# Substitutions in a nanobody against HypA

The target was the bacterial hydrogenase maturation factor HypA.

Target sequence: MVGLWCCVHELSIAQSLVESVRAEMSGHADARVARIGLKVGDLSGVQPDALRFSFEIIVRGTELEQAALDIERVPLTCRCAACNTDFPVLDYRTCCPGCGGEAATPVSGGELQLTYLELE

Starting nanobody, numbered sequentially along the chain: EVQLQASGGGFVQPGGSLRLSCAASGYTSGIKIMGWFRQAPGKEREFVSAINLDVGGATYYADSVKGRFTISRDNSKNTVYLQMNSLRAEDTATYYCAPNKNRFGSYRPSAYDYWGQGTQVTVSS

In silico complex, binder last:
Amino acid sequence: MVGLWCCVHELSIAQSLVESVRAEMSGHADARVARIGLKVGDLSGVQPDALRFSFEIIVRGTELEQAALDIERVPLTCRCAACNTDFPVLDYRTCCPGCGGEAATPVSGGELQLTYLELE
Amino acid sequence: EVQLQASGGGFVQPGGSLRLSCAASGYTSGIKIMGWFRQAPGKEREFVSAINLDVGGATYYADSVKGRFTISRDNSKNTVYLQMNSLRAEDTATYYCAPNKNRFGSYRPSAYDYWGQGTQVTVSS
Repeated sequence: MVGLWCCVHELSIAQSLVESVRAEMSGHADARVARIGLKVGDLSGVQPDALRFSFEIIVRGTELEQAALDIERVPLTCRCAACNTDFPVLDYRTCCPGCGGEAATPVSGGELQLTYLELE
Repeated sequence: EVQLQASGGGFVQPGGSLRLSCAASGYTSGIKIMGWFRQAPGKEREFVSAINLDVGGATYYADSVKGRFTISRDNSKNTVYLQMNSLRAEDTATYYCAPNKNRFGSYRPSAYDYWGQGTQVTVSS
């Protein structure tokens, strides 16, 4: 598999981003988007570099061609069910470092959010 | 096509709790996000909370409600809940739920496709 499946996913996500940006620009027809702020979580299923590449392809020749993506990665953080401690998850290990419990729920890392537009 | 019914509002004293429900019916395929918004008399509709309906279930909160409200869903019933704790007078409003077919969360009401009837939440002593 040459990664064609991966490119199709991010292309669809980039199309959704363009749609969201255009919807936010309703009422701002004389402004141009200089920067687009995003939060992209480790568990969102979206790779930031692939998203950036797909976005650049989709916006070529459009009003968004010069817009820069400002991508904030959000790490996976879990909460221990036993002691309620929040901890970052490294290497897919979900064992609570404080008590050794294995039951935990995600509290961050699933984000896929348009956070701001910078207009010029 | 998609029908959303918000319910669970009522009268409550400051510091109290309420749980709102948003039940979706009809053609629910393609809905990526369910959002809660509220509108007090004479004010614009404002974002409260949203939940991604995909695997992972990312949640989003307005700063004014973070730590007090919790959004969740029942996967088997196409129902989203908003648990509101530590309610304050400024939380008094009509609460609406709305679907979004776009996977990117948005604070703006214009990004959401449909609005059902809201449910009234009144916080007073």

All structures and binding outcomes here came from computation, and none was measured.

## R103S + F104S

Within the nanobody, R103S + F104S decreased the predicted affinity. In the parent, the best design so far, CDR3's Arg103 rested against target Leu112, while Phe104 nestled among target Ile13, Ser16, Leu17, Leu38, Leu112 and Gln113. The mutant could not be placed reliably, probably because two small, polar serines left that largely hydrophobic patch uncovered.

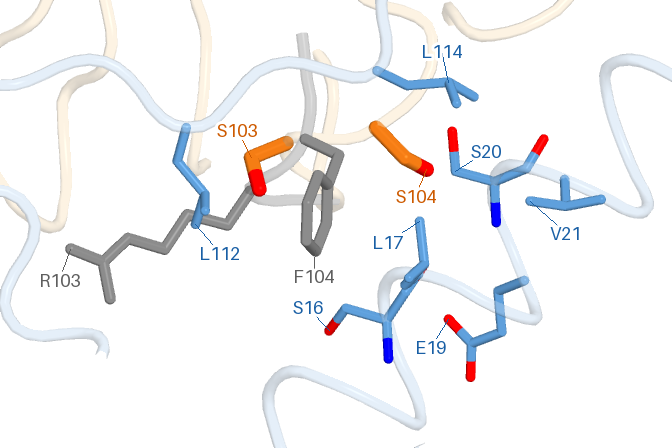
R103S + F104S laid onto the parent's pose near target Ser16, Leu17 and Leu112, with old side chains gray, new ones orange and target residues blue. Here and below, any dashes link polar atoms that lie close in one sampled model; the discussion ignores those that don't recur across predictions.

## S106R

The S106R mutant underperformed the parent in predicted binding. CDR3's Ser106 had hydrogen-bonded to Glu24 on a target helix. Arginine could in principle pair with that acid, but no dependable binding mode emerged, suggesting it was too long for the space.

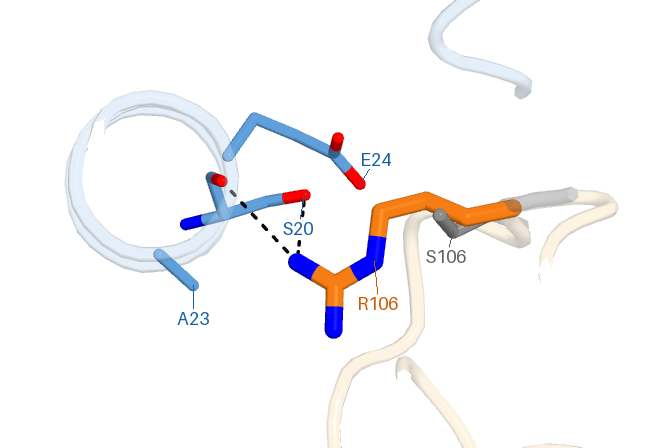
S106R beside target Ser20, Ala23 and Glu24.

## G105R

Were the nanobody to take on G105R, the expected result would be a loss of binding. CDR3's Gly105 had made no consistent contact, and the arginine version had no trustworthy pose. The contacts gave no explanation, though a long, charged side chain may have disturbed the loop.

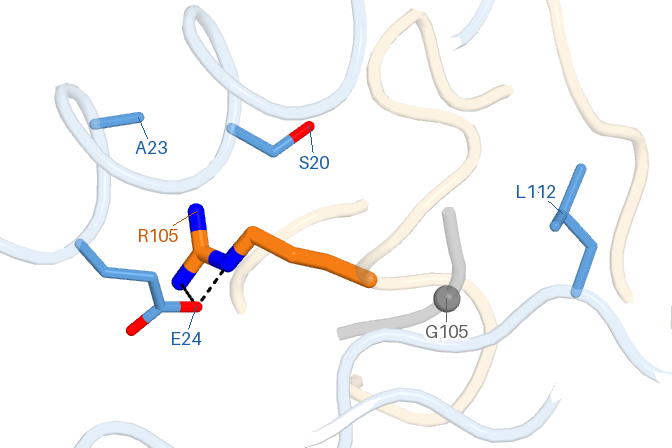
G105R near target Ser20, Ala23, Glu24 and Leu112.

## Y107Q + S110M

According to the model, Y107Q + S110M likely had little effect on binding. In CDR3, Tyr107 had packed against and hydrogen-bonded to target Gln113, whereas Gln107 made no lasting contact. Met110 merely grazed target Ser26, replacing a serine with no regular partner. The tyrosine therefore looked dispensable, but the parent was kept.

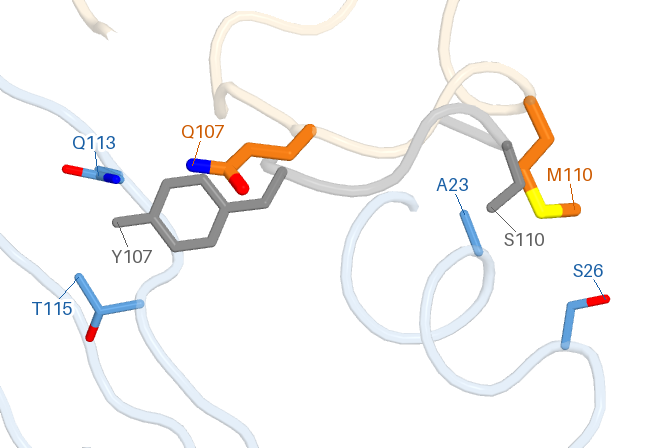
Y107Q + S110M with target Ala23, Ser26, Gln113 and Thr115.

## I31F + V55G

I31F + V55G kept the predicted affinity about the same. Neither position 31 in CDR1 nor position 55 in CDR2 engaged the target consistently, before or after. The nanobody shifted its pose without benefit, and the pair was dropped.

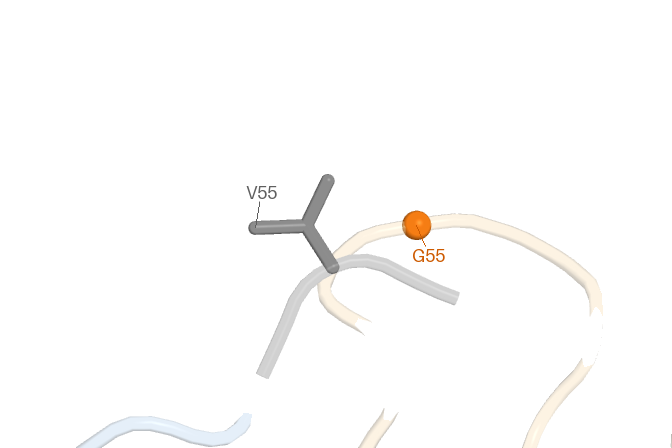
V55G, with no target residue close enough to draw.

## N102Y + Y107F

The N102Y + Y107F change lowered the nanobody's computed affinity. CDR3's Asn102 had leaned on target Ser16 and hydrogen-bonded to its backbone, and Tyr107 had bonded to target Gln113. The mutant's placement was uncertain. Since losing Tyr107 had been tolerated earlier, a bulky ring at 102 was the likelier culprit, though neither substitution was tested alone.

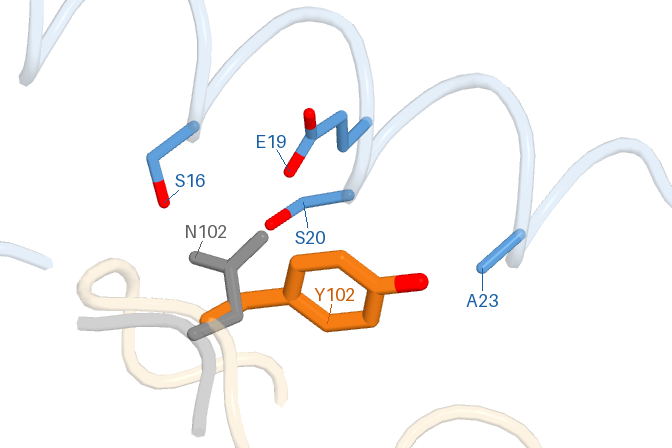
N102Y beside target Ser16, Glu19, Ser20 and Ala23.

## S29P

Modelled binding of the S29P mutant paralleled that of the parent. Proline restricts a backbone, but this CDR1 position had no persistent contact as either residue, so there was apparently little to gain. Ser29 stayed.

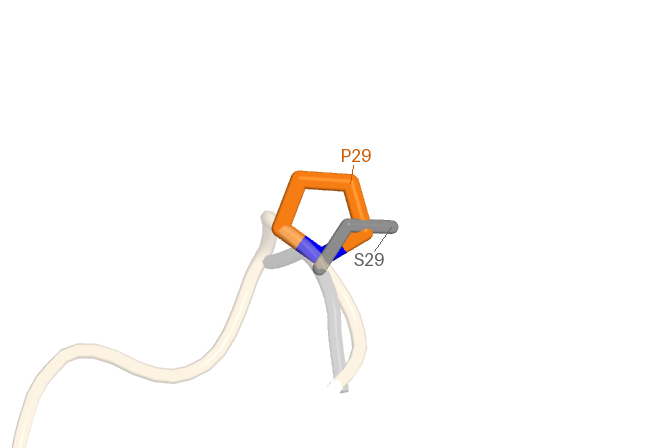
S29P, with no target residue within drawing range.

## G105R + S106T

Adopting G105R + S106T brought a predicted loss of binding. The parent's Gly105 had no firm contact and its Ser106 bonded to target Glu24, while the mutant found no convincing pose. Threonine keeps a hydroxyl, and G105R had already been unfavorable alone, so this said little about Thr106.

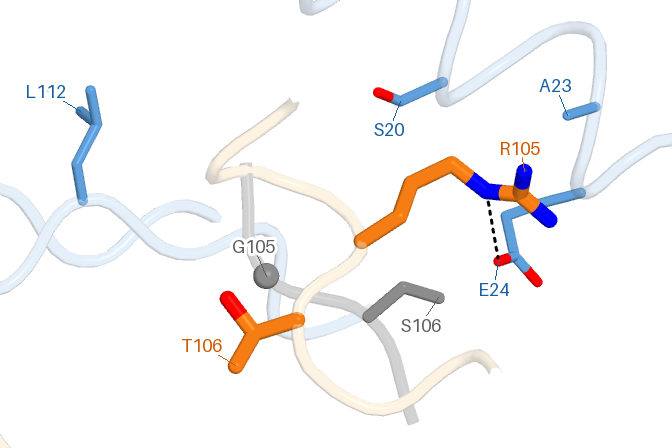
G105R + S106T near target Ser20, Ala23, Glu24 and Leu112.

## N102L + A111L

The model indicated that N102L + A111L likely diminished binding. In CDR3, Asn102 had bonded to the backbone of target Ser16, and Ala111 had brushed target Glu24. The mutant could not be positioned with any certainty. Leucine side chains cannot hydrogen-bond, and either one may have been a poor match for this polar stretch of helix.

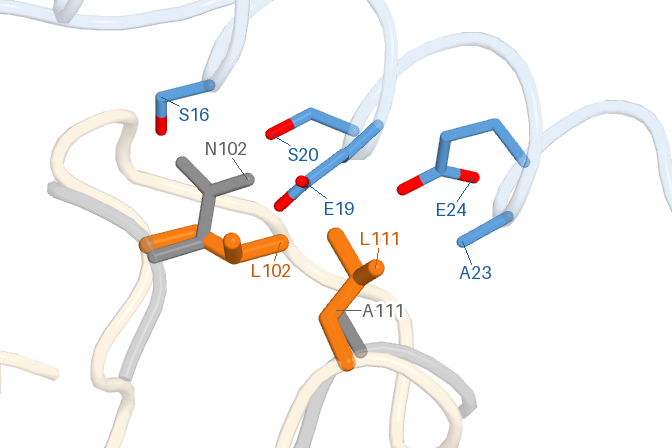
N102L + A111L alongside target Ser16, Glu19, Ser20, Ala23 and Glu24.

## R103V + Y107E

R103V + Y107E raised the predicted affinity and became the new parent. The nanobody's Val103 packed against target Leu112 as arginine had, offering a compact, uncharged partner for a hydrophobic residue. Glu107 gave up the tyrosine's contacts with target Gln113 and made no stable ones of its own.

In this design, the backbone of nanobody Gly105 also hydrogen-bonded to the backbone of target Leu112 and Leu114. The loop may have settled more closely along that strand, though neither substitution could be credited separately.

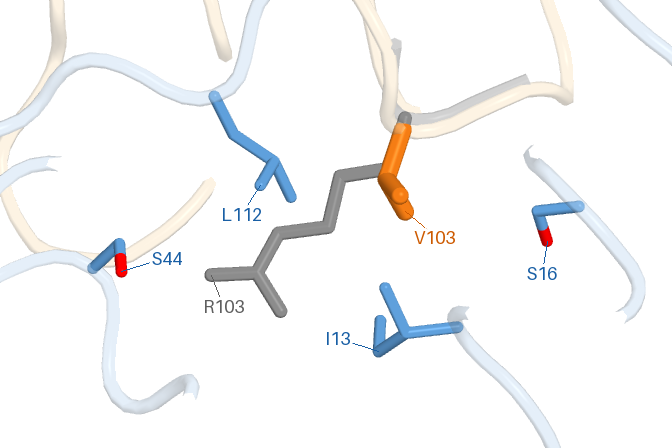
R103V near target Ile13, Ser16, Ser44 and Leu112.

## G105V + E107D

In the new parent, G105V + E107D increased the computed affinity, and both substitutions were carried forward. The nanobody's Val105 kept the backbone bonds to target Leu112 and Leu114 and added packing against Gln113. Asp107 lightly touched target Leu114 and Thr115, where glutamate had made no regular contact. Valine favors an extended backbone, which plausibly suited pairing with a strand, although aspartate may also have helped.

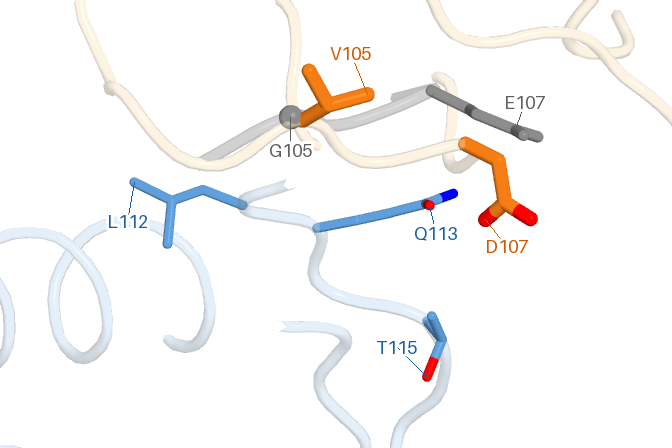
G105V + E107D beside target Leu112, Gln113 and Thr115.

## S106R + S110I

The S106R + S110I mutant fell far below the parent in predicted binding. The nanobody's Ser106 had bonded to target Glu24, and its Ser110 had skimmed target Ala23 and Glu24. With two larger side chains, no credible pose remained. This echoed S106R alone and again suggested crowding, to which isoleucine may have added.

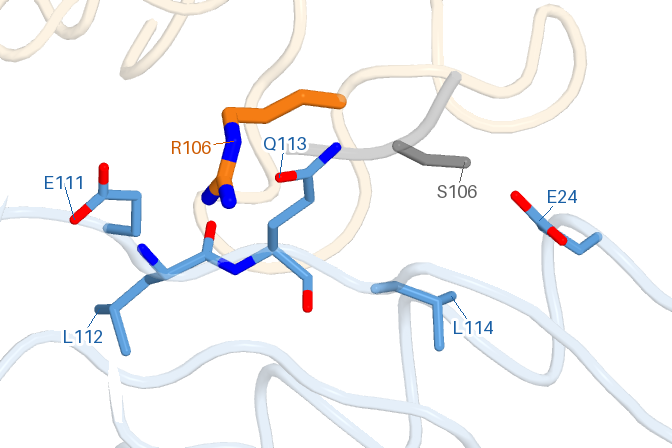
S106R laid onto the parent's pose, with target Glu24, Glu111, Leu112, Gln113 and Leu114.

## N102Q

Taking on N102Q gave the nanobody an expected improvement in binding, and the mutant became the parent. Asparagine had bonded to the backbone of target Ser16. Glutamine, one carbon longer, still bonded to and packed against Ser16 but also reached target Glu19. Keeping an amide while extending its reach seemed to suit this polar surface.

The neighbors adjusted too. Nanobody Val103 gained packing with target Ile13 and a backbone hydrogen bond to Ser16, while Phe104 and Val105 lost their packing with target Ser16 and Gln113, respectively.

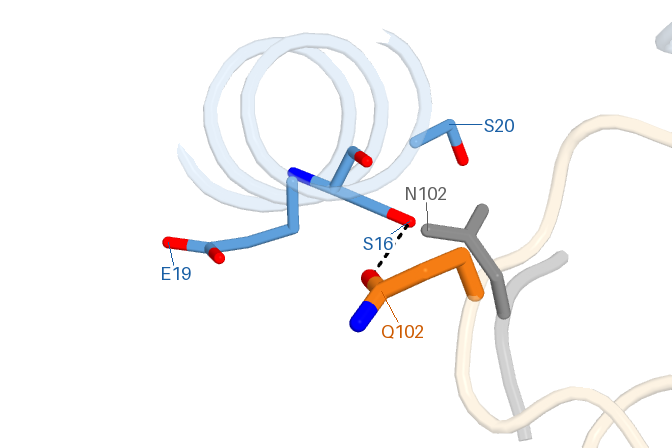
N102Q beside target Ser16, Glu19 and Ser20.

## F104W + V105M

By the model's account, F104W + V105M likely enhanced binding, and the pair was kept. The parent's Phe104 had touched target Ile13, Leu17, Leu38, Leu112 and Gln113. Trp104 held all of these, added Ser16, Val40 and Leu51, and hydrogen-bonded to the backbone of Ile13, something its ring NH allows and phenylalanine's side chain cannot do.

Nanobody Met105 preserved the backbone pairing with target Leu112 and Leu114 and restored packing against Gln113, while Val103 lost touch with target Ile13. Fuller occupation of the hydrophobic pocket was a plausible reason for the gain, but the two substitutions were never separated.

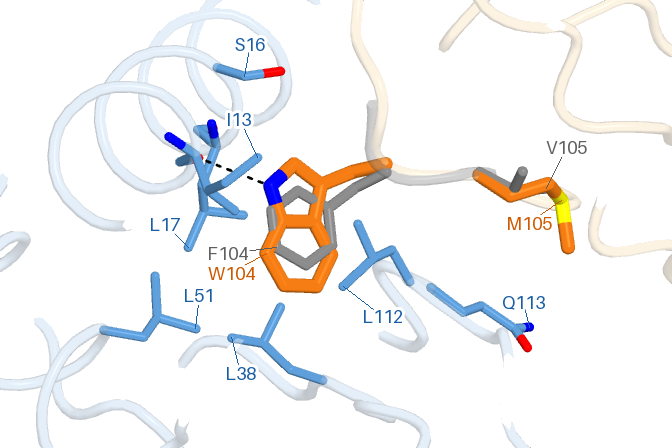
F104W + V105M among target Ile13, Ser16, Leu17, Leu38, Leu51, Leu112 and Gln113.

## V103E + S106G

V103E + S106G sharply lowered the predicted affinity. The nanobody's Glu103 kept the backbone bond to target Ser16, added another bond to it, and traded packing on Leu112 for Ile13. Gly106 lost serine's bond to target Glu24 and only grazed Leu114.

Elsewhere, nanobody Gln102 and Ser110 gained hydrogen bonds to target Glu19 and Glu24, respectively. However, its Arg108 lost bonds to the backbone of target Leu114 and Thr115, and its Ala111 came away from target Glu24. A charge beside hydrophobic residues, a loop loosened by glycine, or both may have outweighed the new bonds. The parent stood.

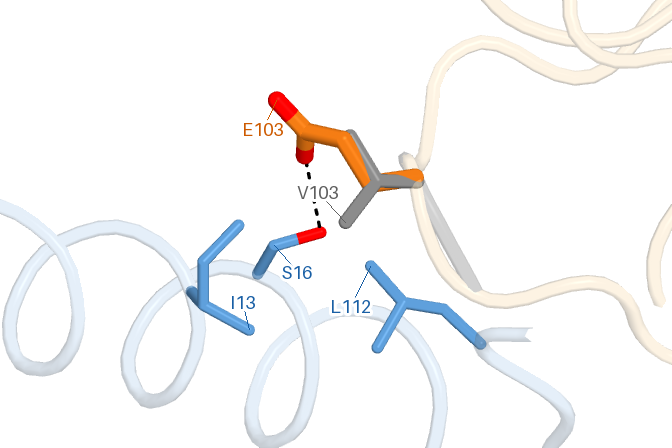
V103E near target Ile13, Ser16 and Leu112.

## The best design

The best design carried N102Q + R103V + F104W + G105M + Y107D, all in CDR3. Its predicted binding was far better than that of the starting nanobody, and the model placed its interface with confidence.

Final sequence: EVQLQASGGGFVQPGGSLRLSCAASGYTSGIKIMGWFRQAPGKEREFVSAINLDVGGATYYADSVKGRFTISRDNSKNTVYLQMNSLRAEDTATYYCAPNKQVWMSDRPSAYDYWGQGTQVTVSS

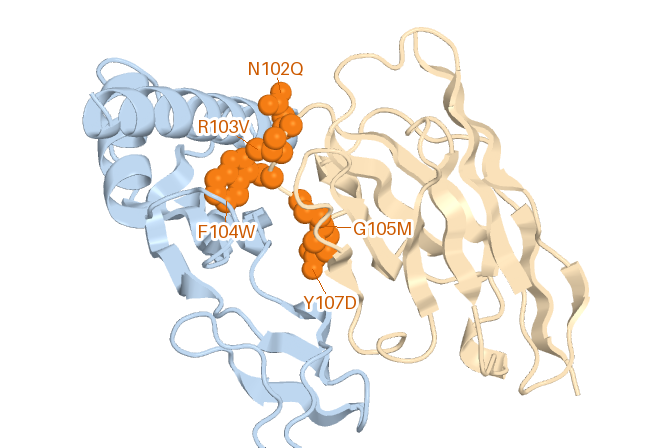
The whole final complex, with the target pale blue, the nanobody pale orange and side chains that differ from the start as orange spheres.

## What HypA wants from a binder

The predictions favored a CDR3 that filled the hydrophobic pocket between the target's Ile13–Leu17 helix and its neighboring strands. That meant a large aromatic at binder position 104, with tryptophan in the best design, and a compact hydrophobic residue at 103 against target Leu112. At binder position 105, valine or methionine could pack on target Gln113 while the backbone paired with Leu112 and Leu114.

Around that core, the models favored polar partners: binder Gln102 for target Ser16 and Glu19, and a small hydroxyl at binder position 106 for target Glu24. Binder Arg108 formed a salt bridge with that same acid and bonded to the backbone of target Leu114 and Thr115. Outside CDR3, the nanobody's Ala58 rested on target Gly110, and its framework Tyr60 packed on target Glu111 and Gln113 while bonding to the Leu112 backbone. Neither these two nor Arg108 was varied. Binder position 107 did not need its ring and accepted an acid, while the substitutions at 29, 31 and 55 offered nothing.

The predictions argued most directly against arginine at binder position 105 or 106. On the weaker evidence of paired substitutions, they also disfavored serines at 103 and 104, tyrosine or leucine at 102, and glutamate at 103 together with glycine at 106.